# Fitting a nanobody to a PatA-like domain

A surface that mixes greasy and charged side chains poses two problems at once: a binder must cover the hydrocarbon, and it must offer partners to any polar groups it takes out of water. The target here, a PatA-like N-terminal domain-containing protein from *Deferribacter*, has such a surface, spread over helix, strands and loops.

Target sequence: MVRKVEHYWKSRSYIYLLRDGEKILNATGNVISRIGDIAVRKGYITENQLRKALEIQQKAPFIRLGEILVEQGFINERQLEEIINEQIKEALQLIDNWEYCNYEEKIL

Starting nanobody: DVQLQASGGGSVQAGGSLRLSCVASQNISSNAIMGWYRQVPGSQRERVALIYGSFTIYAGSVEGRFTISRDNAKNSIYLQMNNLKPEDSAVYYCRASTGRAYWGQGTQVTVSS

Folding the sequences together gives this model.
């Protein structure tokens, strides 16, 4: 399986998909809902729990927010996977809404 | 330039099934977001289903009844439509996007009461 990063962009909006063969591992970008915001929206965590997790991340900036949420017991691994999948679905719908966008890819 | 050829439309009674097919003229399978849209005259096209790699997305009105699938070896996607309703009547279009959208010609689906 070959990992690659696919970069979709239009004007100042951008989306990155990290892919391993047919699997999409995650989606990021300036138009993608953040993990913390999705977790609150889904009712998995409260705003206060999100604030605490962000404060922890500020002190340990190399640890991803999703990992902090799981380590703190605010969500479990299955809930994190659901949140990441929602980000991926959101990214795909946004890219599909563009009748035209720029595309680049880089094999890792 | 990619050309998409959709087929499989037809007339069926409510509760019936149809399977739509869309074949691409070139290998675009791994780099394309592909999907089905439908349009009733006087309305905008609406997204019915998307597929990209292992991910599928459905409009709420068809979830549980329609299944999108992909055969990369044949450069094809399919839409299995079960338990069809009169409100599913529309022209169905396939779409591929690799940074630019490509549309197939439509195939008519007509569901009678």
């Amino acid at each position: 399986m070959v990992r690659k990063v696919e970069h979709y962009w239009k004007s100042r909006s951008y989306i990155y998909l990290l892919r391993d063969g047919e699997k999409i591992l995650n989606a990021t970008g300036n138009v993608i809902s953040r993990i913390g915001d999705i977790a609150v929206r889904k009712g998995y965590i409260t705003e206060n729990q999100l604030r605490k997790a962000l404060e922890i991340q500020q002190k340990a900036p190399f640890i991803r927010l999703g990992e902090i949420l799981v380590e703190q017991g605010f969500i479990n691994e299955r809930q994190l996977e659901e949140i990441i999948n929602e980000q991926i679905k959101e990214a795909l719908q946004l890219i599909d809404n563009w009748e035209y966008c720029n595309y680049e890819e880089k094999i890792l | 330039d990619v050309q998409l050829q959709a087929s499989g439309g037809g007339s069926v009674q409510a509760g019936g099934s149809l399977r739509l097919s869309c074949v691409a003229s070139q290998n675009i399978s791994s780099n394309a977001i592909m999907g089905w849209y439908r349009q009733v005259p006087g309305s905008q096209r609406e997204r019915v289903a998307l597929i990209y790699g292992s991910f599928t997305i459905y409009a709420g009105s068809v979830e549980g009844r329609f299944t999108i699938s992909r055969d990369n070896a044949k450069n094809s996607i399919y839409l299995q439509m079960n338990n069809l309703k009169p409100e599913d009547s529309a022209v169905y279009y396939c779409r591929a996007s690799t940074g630019r959208a490509y549309w197939g010609q439509g195939t008519q689906v007509t569901v009678s009461s």

All structures and outcomes below are computed predictions, untested by experiment. Residues are numbered sequentially along each chain, not by an antibody scheme, and belong to the nanobody unless marked as the target's. Each round alters the baseline, meaning the best design so far, and is compared with it.

## Round 1: I33F, F55L, I57L

With I33F in CDR1 and F55L and I57L in CDR2, the nanobody is predicted to bind much more weakly. All three original side chains lie against L92 on the target helix, and F55 also reaches target I24, N85, I88 and K89. The replacements are still hydrophobic, which suggests that shape matters. The variant has no reliable placement, however, and no single change can be blamed. The starting design remains the baseline.

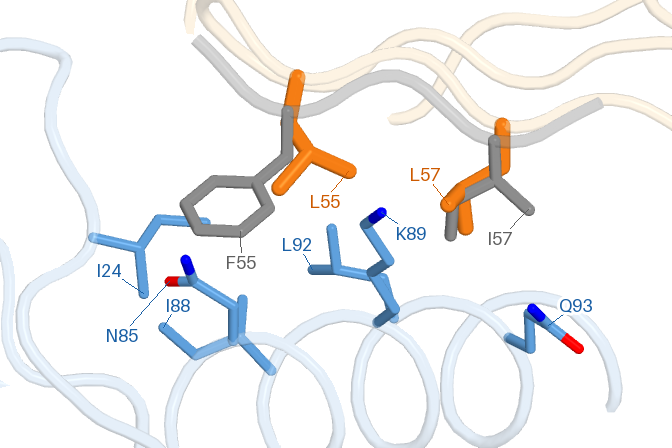
F55L and I57L near target I24, I88, K89, L92 and Q93, with old side chains gray, new ones orange and target residues blue. Throughout, dashed lines are the polar contacts of just the one model drawn; the text follows the consensus of the predictions, so the two can differ.

## Round 2: L50P

L50P in CDR2 greatly reduces predicted binding and is dropped. Leucine rests on target Q93 and D96, whereas the proline variant docks differently, with P50 only grazing target E71. Proline restricts the backbone and lacks an amide hydrogen, so it may distort this part of the nanobody as well as remove packing.

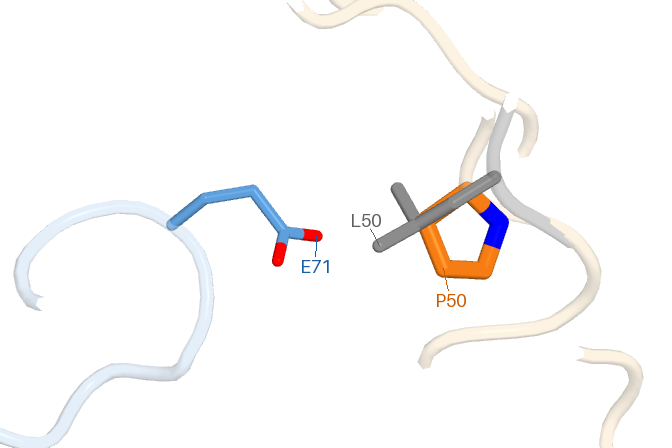
L50P near target E71, with the old binder overlaid on the new pose.

## Round 3: I57L

I57L alone reduces predicted binding, so isoleucine stays. Leucine still meets target K89 and Q93 but loses target L92. Nearby, L50 shifts from target Q93 to target L92, and R95 loses its salt bridge to target E99. Isoleucine and leucine differ only in where they branch, so the cost probably comes from geometry.

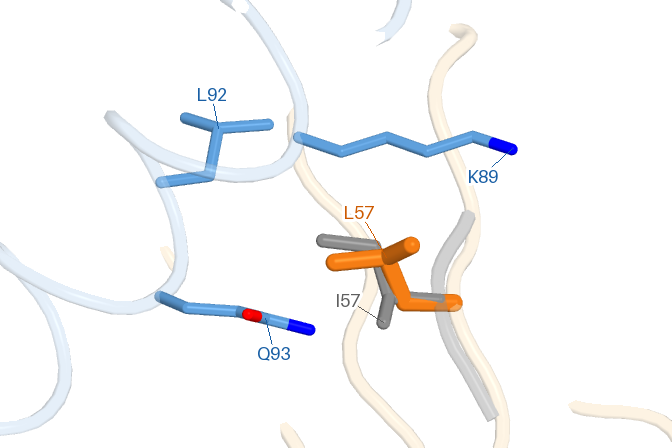
I57L beside target K89, L92 and Q93.

## Round 4: I33Y, G53Y, I57Q

Combining I33Y, G53Y and I57Q sharply reduces predicted binding, and the baseline stands. Both isoleucines cover the target helix, while G53 in CDR2 just brushes target R19 and E22. Two new rings could crowd the interface, and glutamine puts a polar amide at a packing position. Without a dependable structure of the complex, these remain guesses.

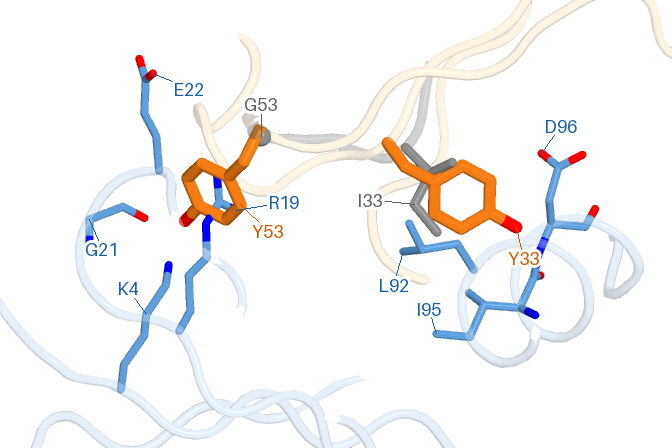
I33Y and G53Y overlaid on the earlier pose, near target R19, E22, L92, I95 and D96.

## Round 5: S30A, Y52G, I57R

The S30A, Y52G and I57R variant is predicted to bind far more weakly and is discarded. In the baseline, Y52 of CDR2 sits against target L17, R19, I24 and L92 and hydrogen-bonds to target E6, Y8 and R19. Glycine removes that whole bridge between strands and helix, while arginine adds a charge where I57 meets the positive target K89. Either could hurt more than S30A, since S30 bonds through its backbone, but the variant's pose is too uncertain to tell.

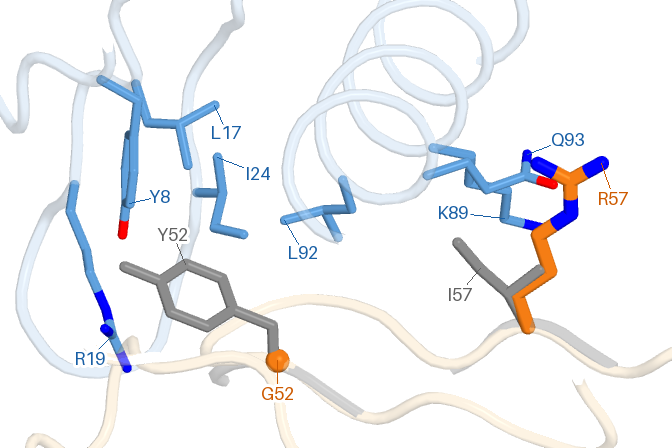
Y52G and I57R overlaid on the earlier pose, near target Y8, L17, R19, I24, K89 and L92.

## Round 6: R95G

Predicted binding is greatly reduced by R95G in CDR3, so arginine is retained. R95 forms salt bridges with target D96 and E99 and hydrogen bonds to the backbone of target D96 and W98. Glycine makes no lasting contact, and hydrogen bonds from S30, R47 and S54 also disappear. Arginine's positive charge and multiple hydrogen-bond donors suit this acidic patch and may steady the whole interface.

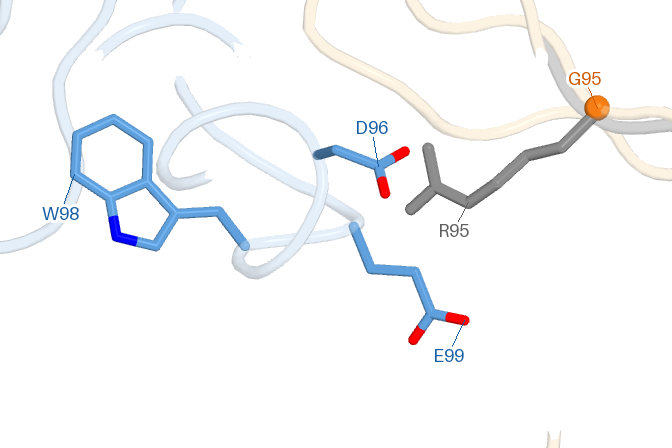
R95G beside target D96, W98 and E99.

## Round 7: Y52F, R95N, G99K

Together, Y52F, R95N and G99K strongly reduce predicted binding, and none is kept. No trustworthy pose emerges. Asparagine is short and neutral and cannot replace the salt bridges of R95, making it a plausible cause after round 6. This round cannot separate that loss from the missing hydroxyl at 52 or the new lysine in CDR3.

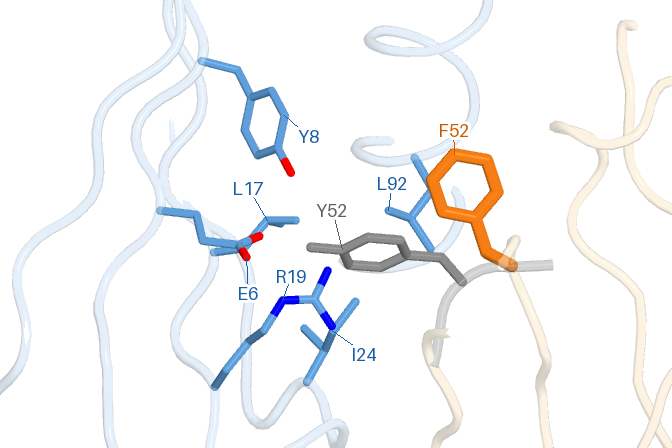
Y52F among target E6, Y8, L17, R19, I24 and L92.

## Round 8: Y52F

Y52F by itself leaves predicted binding essentially unchanged, and the baseline keeps tyrosine. Phenylalanine gives up the hydrogen bonds to target E6, Y8 and R19 but preserves the ring's packing. The ring therefore seems to matter more than the hydroxyl. Interface hydrogen bonds often yield little net gain because they replace bonds to water.

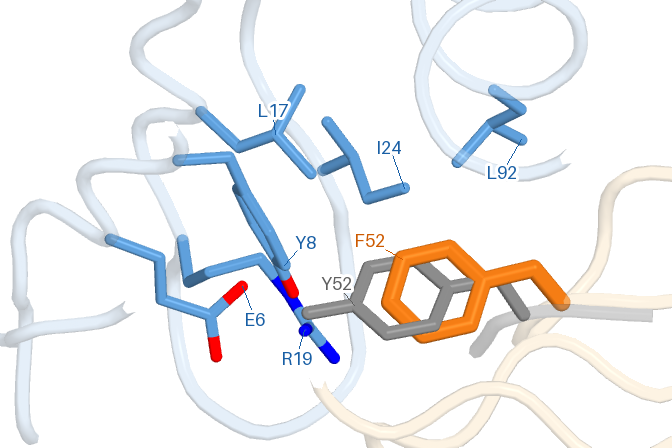
Y52F with target E6, Y8, L17, R19, I24 and L92 around it.

## Round 9: S30T

With S30T in CDR1, predicted binding is about the same, and serine stays. Both residues hydrogen-bond to target R19 through their backbone, so threonine's extra methyl group apparently has little to contribute.

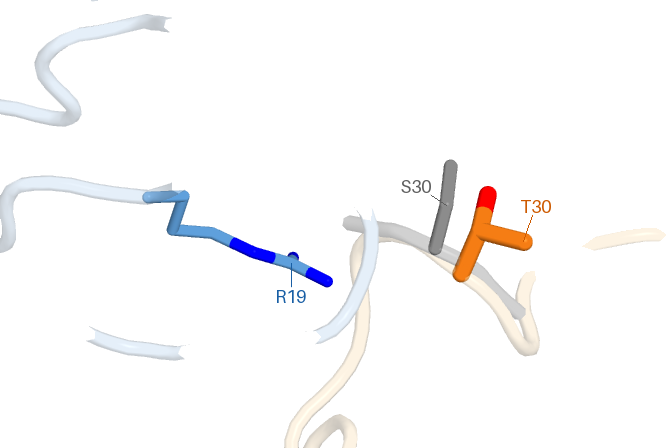
S30T next to target R19.

## Round 10: L50Y, S54T, I57L

The CDR2 changes L50Y, S54T and I57L give a design predicted to bind much more weakly, and it is set aside. Tyrosine may be too large for the space where L50 meets target Q93 and D96. Threonine might disturb the backbone bond between S54 and target E22, and I57L is already unfavorable alone. The variant cannot be placed with confidence, so their shares are unknown.

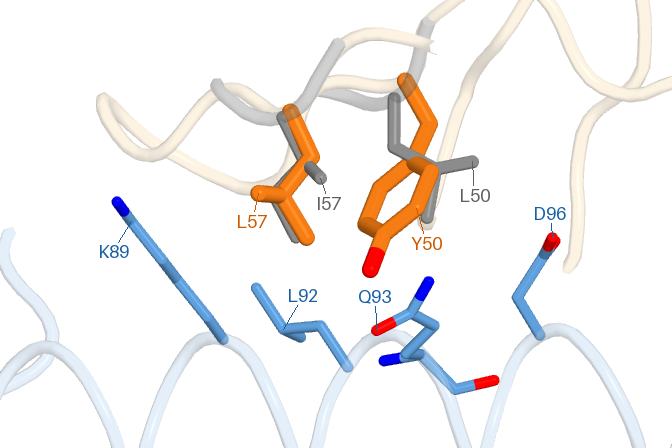
L50Y and I57L near target K89, L92, Q93 and D96.

## Round 11: I57V

I57V leaves predicted binding roughly unchanged and is not adopted. Like leucine in round 3, valine touches target K89 and Q93 and loses target L92, so that loss alone cannot explain leucine's penalty. Valine and isoleucine both branch at the beta carbon, which may be the shape this position prefers.

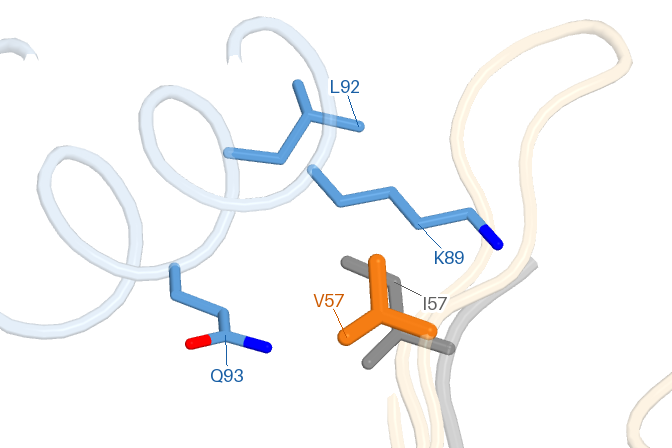
I57V beside target K89, L92 and Q93.

## Round 12: F55D, I57L, G99Y

Predicted binding falls steeply with F55D, I57L and G99Y, and the baseline holds. Aspartate puts a charge where the F55 ring covers target I24, I88 and L92, and burying a charge against hydrocarbon is usually costly. That explanation is tentative, because two other changes come with it and the docking is unresolved.

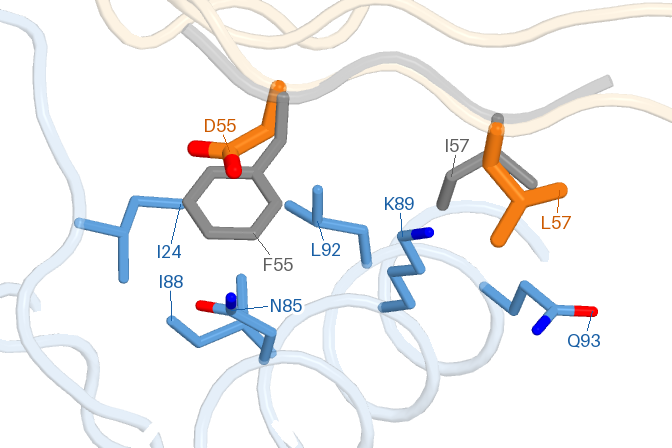
F55D and I57L near target I24, N85, I88, K89, L92 and Q93.

## Round 13: S30H

S30H makes no clear difference to predicted binding and is not carried forward. The backbone bond to target R19 persists, and elsewhere R100 gains contact with target Y100. Serine, threonine and histidine fare alike, as expected if position 30 works mainly through its backbone.

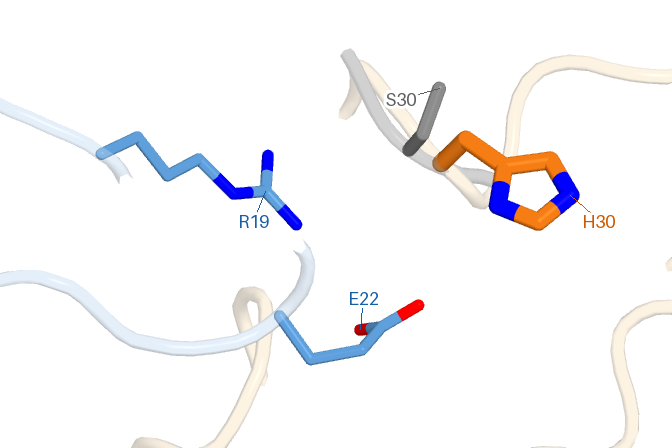
S30H near target R19 and E22.

## Round 14: T98H

With T98H in CDR3, the nanobody is predicted to bind more tightly. Threonine hardly reaches Y103 on a target strand, whereas histidine packs against it. The longer side chain and flat ring probably offer the tyrosine a better surface. This design becomes the baseline.

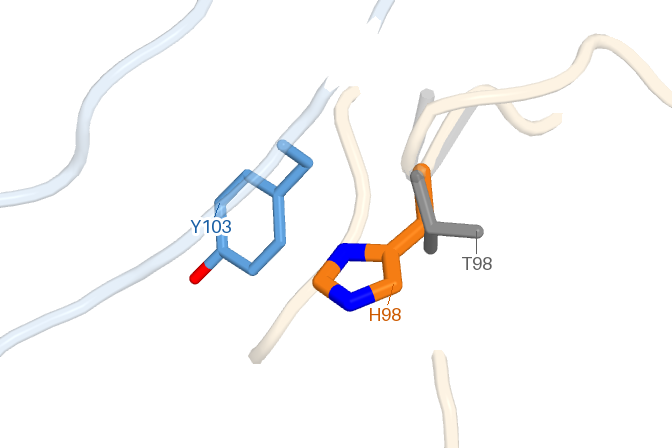
T98H beside target Y103.

## Round 15: I33R

I33R reduces predicted binding relative to the new baseline and is rejected. Isoleucine here contacts target L92, I95 and D96. Arginine keeps only target I95 from that set and adds a hydrogen bond to target Y8, while R95 loses its bond to the backbone of target W98. The new polar contact apparently fails to repay the lost fit against the helix.

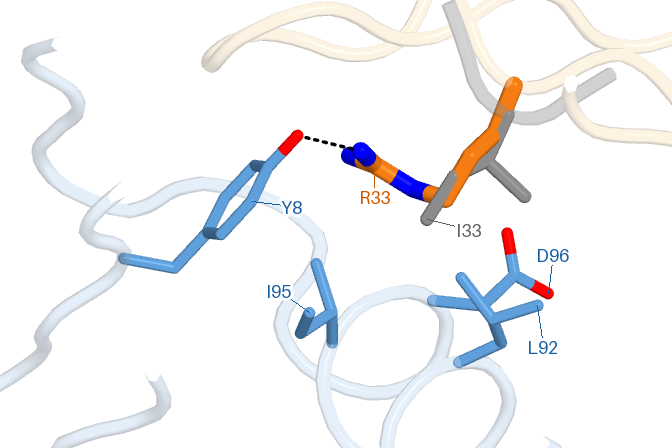
I33R among target Y8, L92, I95 and D96.

## Round 16: N31S

Predicted binding is effectively unchanged by N31S in CDR1, so the baseline stays. Asparagine only skims target K4 in this design, and serine finds no stable partner. Little contact is lost and none is gained.

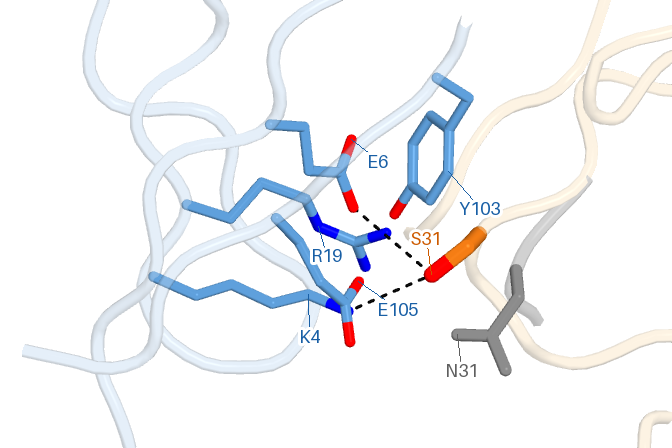
N31S near target K4, E6, R19, Y103 and E105.

## Round 17: Y52F

Y52F, now alongside H98, again leaves predicted binding about the same and is not kept. Hydrogen bonds to target E6 and R19 vanish, but the ring lies against target L17, R19, I24 and L92. Meanwhile N31 picks up bonds to target E6, Y103 and E105. These may compensate, although round 8 suggests there is little to make up.

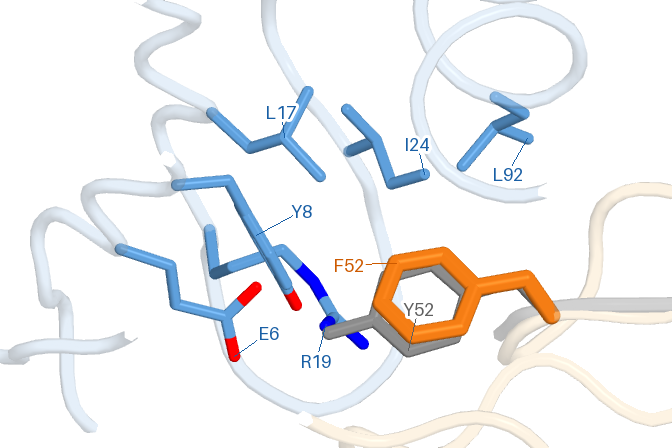
Y52F amid target E6, Y8, L17, R19, I24 and L92.

## Round 18: N31F, F55L, S97D

A design carrying N31F, F55L and S97D is predicted to bind far more weakly and is dropped. N31F brings a large ring to a polar region, and F55L removes one from the hydrophobic patch. In CDR3, S97D places a negative charge near target D96, inviting repulsion. Each could contribute, but there is no credible pose to decide among them.

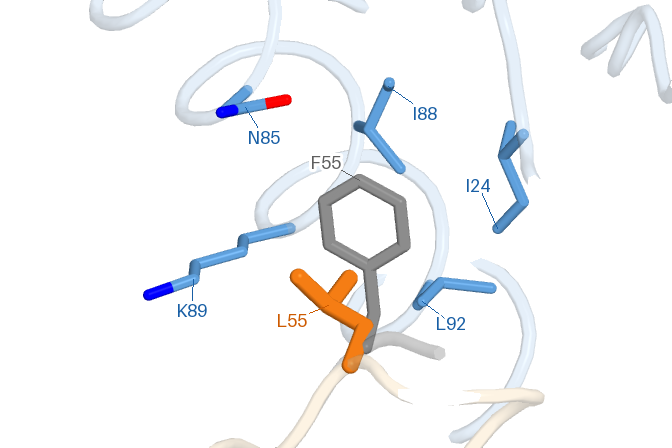
F55L near target I24, N85, I88, K89 and L92.

## Round 19: N31S, S97K, G99R

A design carrying N31S, S97K and G99R is predicted to bind far more tightly and becomes the baseline. Where S97 scarcely met target D96 and W98, K97 lies along target I95 and W98 and hydrogen-bonds to their backbone. Lysine suits both jobs, having a hydrocarbon stem and a donor at its tip. R99 preserves glycine's backbone pairing with target C101, and also rests on target Y103 and bonds to its backbone. The added positive charge may complement this acidic region, though neither residue forms a salt bridge.

S31 now hydrogen-bonds to target K4, E6 and Y103, packs against that tyrosine, and bonds through its own backbone to target Y8. A few contacts elsewhere are lost, including the bond from Y52 to target R19. Since N31S alone is neutral, the gain seems to need one or both CDR3 changes, which may also seat CDR1 more closely. Their individual contributions remain unknown.

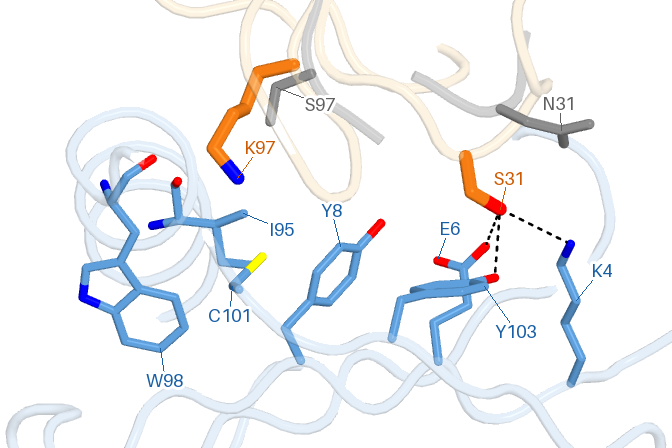
N31S and S97K with target K4, E6, Y8, I95, W98, C101 and Y103.

## What this target wants

The best design comes from round 19. It carries N31S, S97K, T98H and G99R and is predicted to bind much more tightly than the start, with a confidently modelled interface.

Final sequence: DVQLQASGGGSVQAGGSLRLSCVASQNISSSAIMGWYRQVPGSQRERVALIYGSFTIYAGSVEGRFTISRDNAKNSIYLQMNNLKPEDSAVYYCRAKHRRAYWGQGTQVTVSS

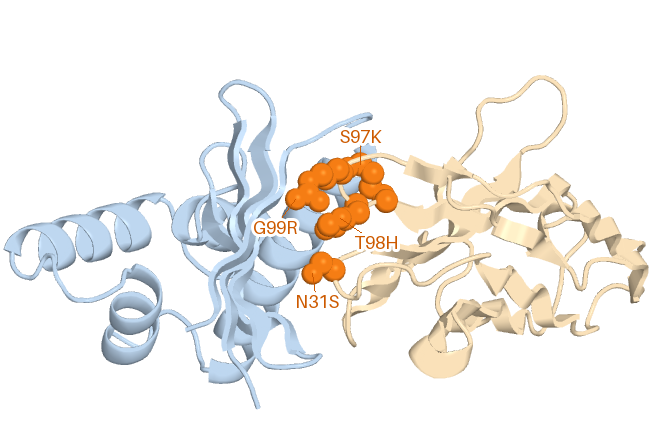
The final complex, with the target pale blue, the binder pale orange and side chains that differ from the start as orange spheres.

The predictions favor a closely fitted hydrophobic core around target L92: isoleucine at 33, an aromatic ring at 52 with or without its hydroxyl, and a beta-branched residue at 57. F55 appears to belong to this core, although it is only ever changed together with other residues.

Around target D96, they favor keeping R95, with Y37, R47 and L50 supplying further contacts. CDR3 does better with histidine at 98 against target Y103, and better still with the long, positive K97 and R99 combined with a small polar serine at 31. Position 30 tolerates several side chains.

The predictions argue against proline at 50, leucine at 57, arginine at 33 and removing the side chain of R95. Less certainly, because the evidence comes from combined changes, they also disfavor acidic residues at 55 or 97 and bulky rings at 31, 33, 50 or 53.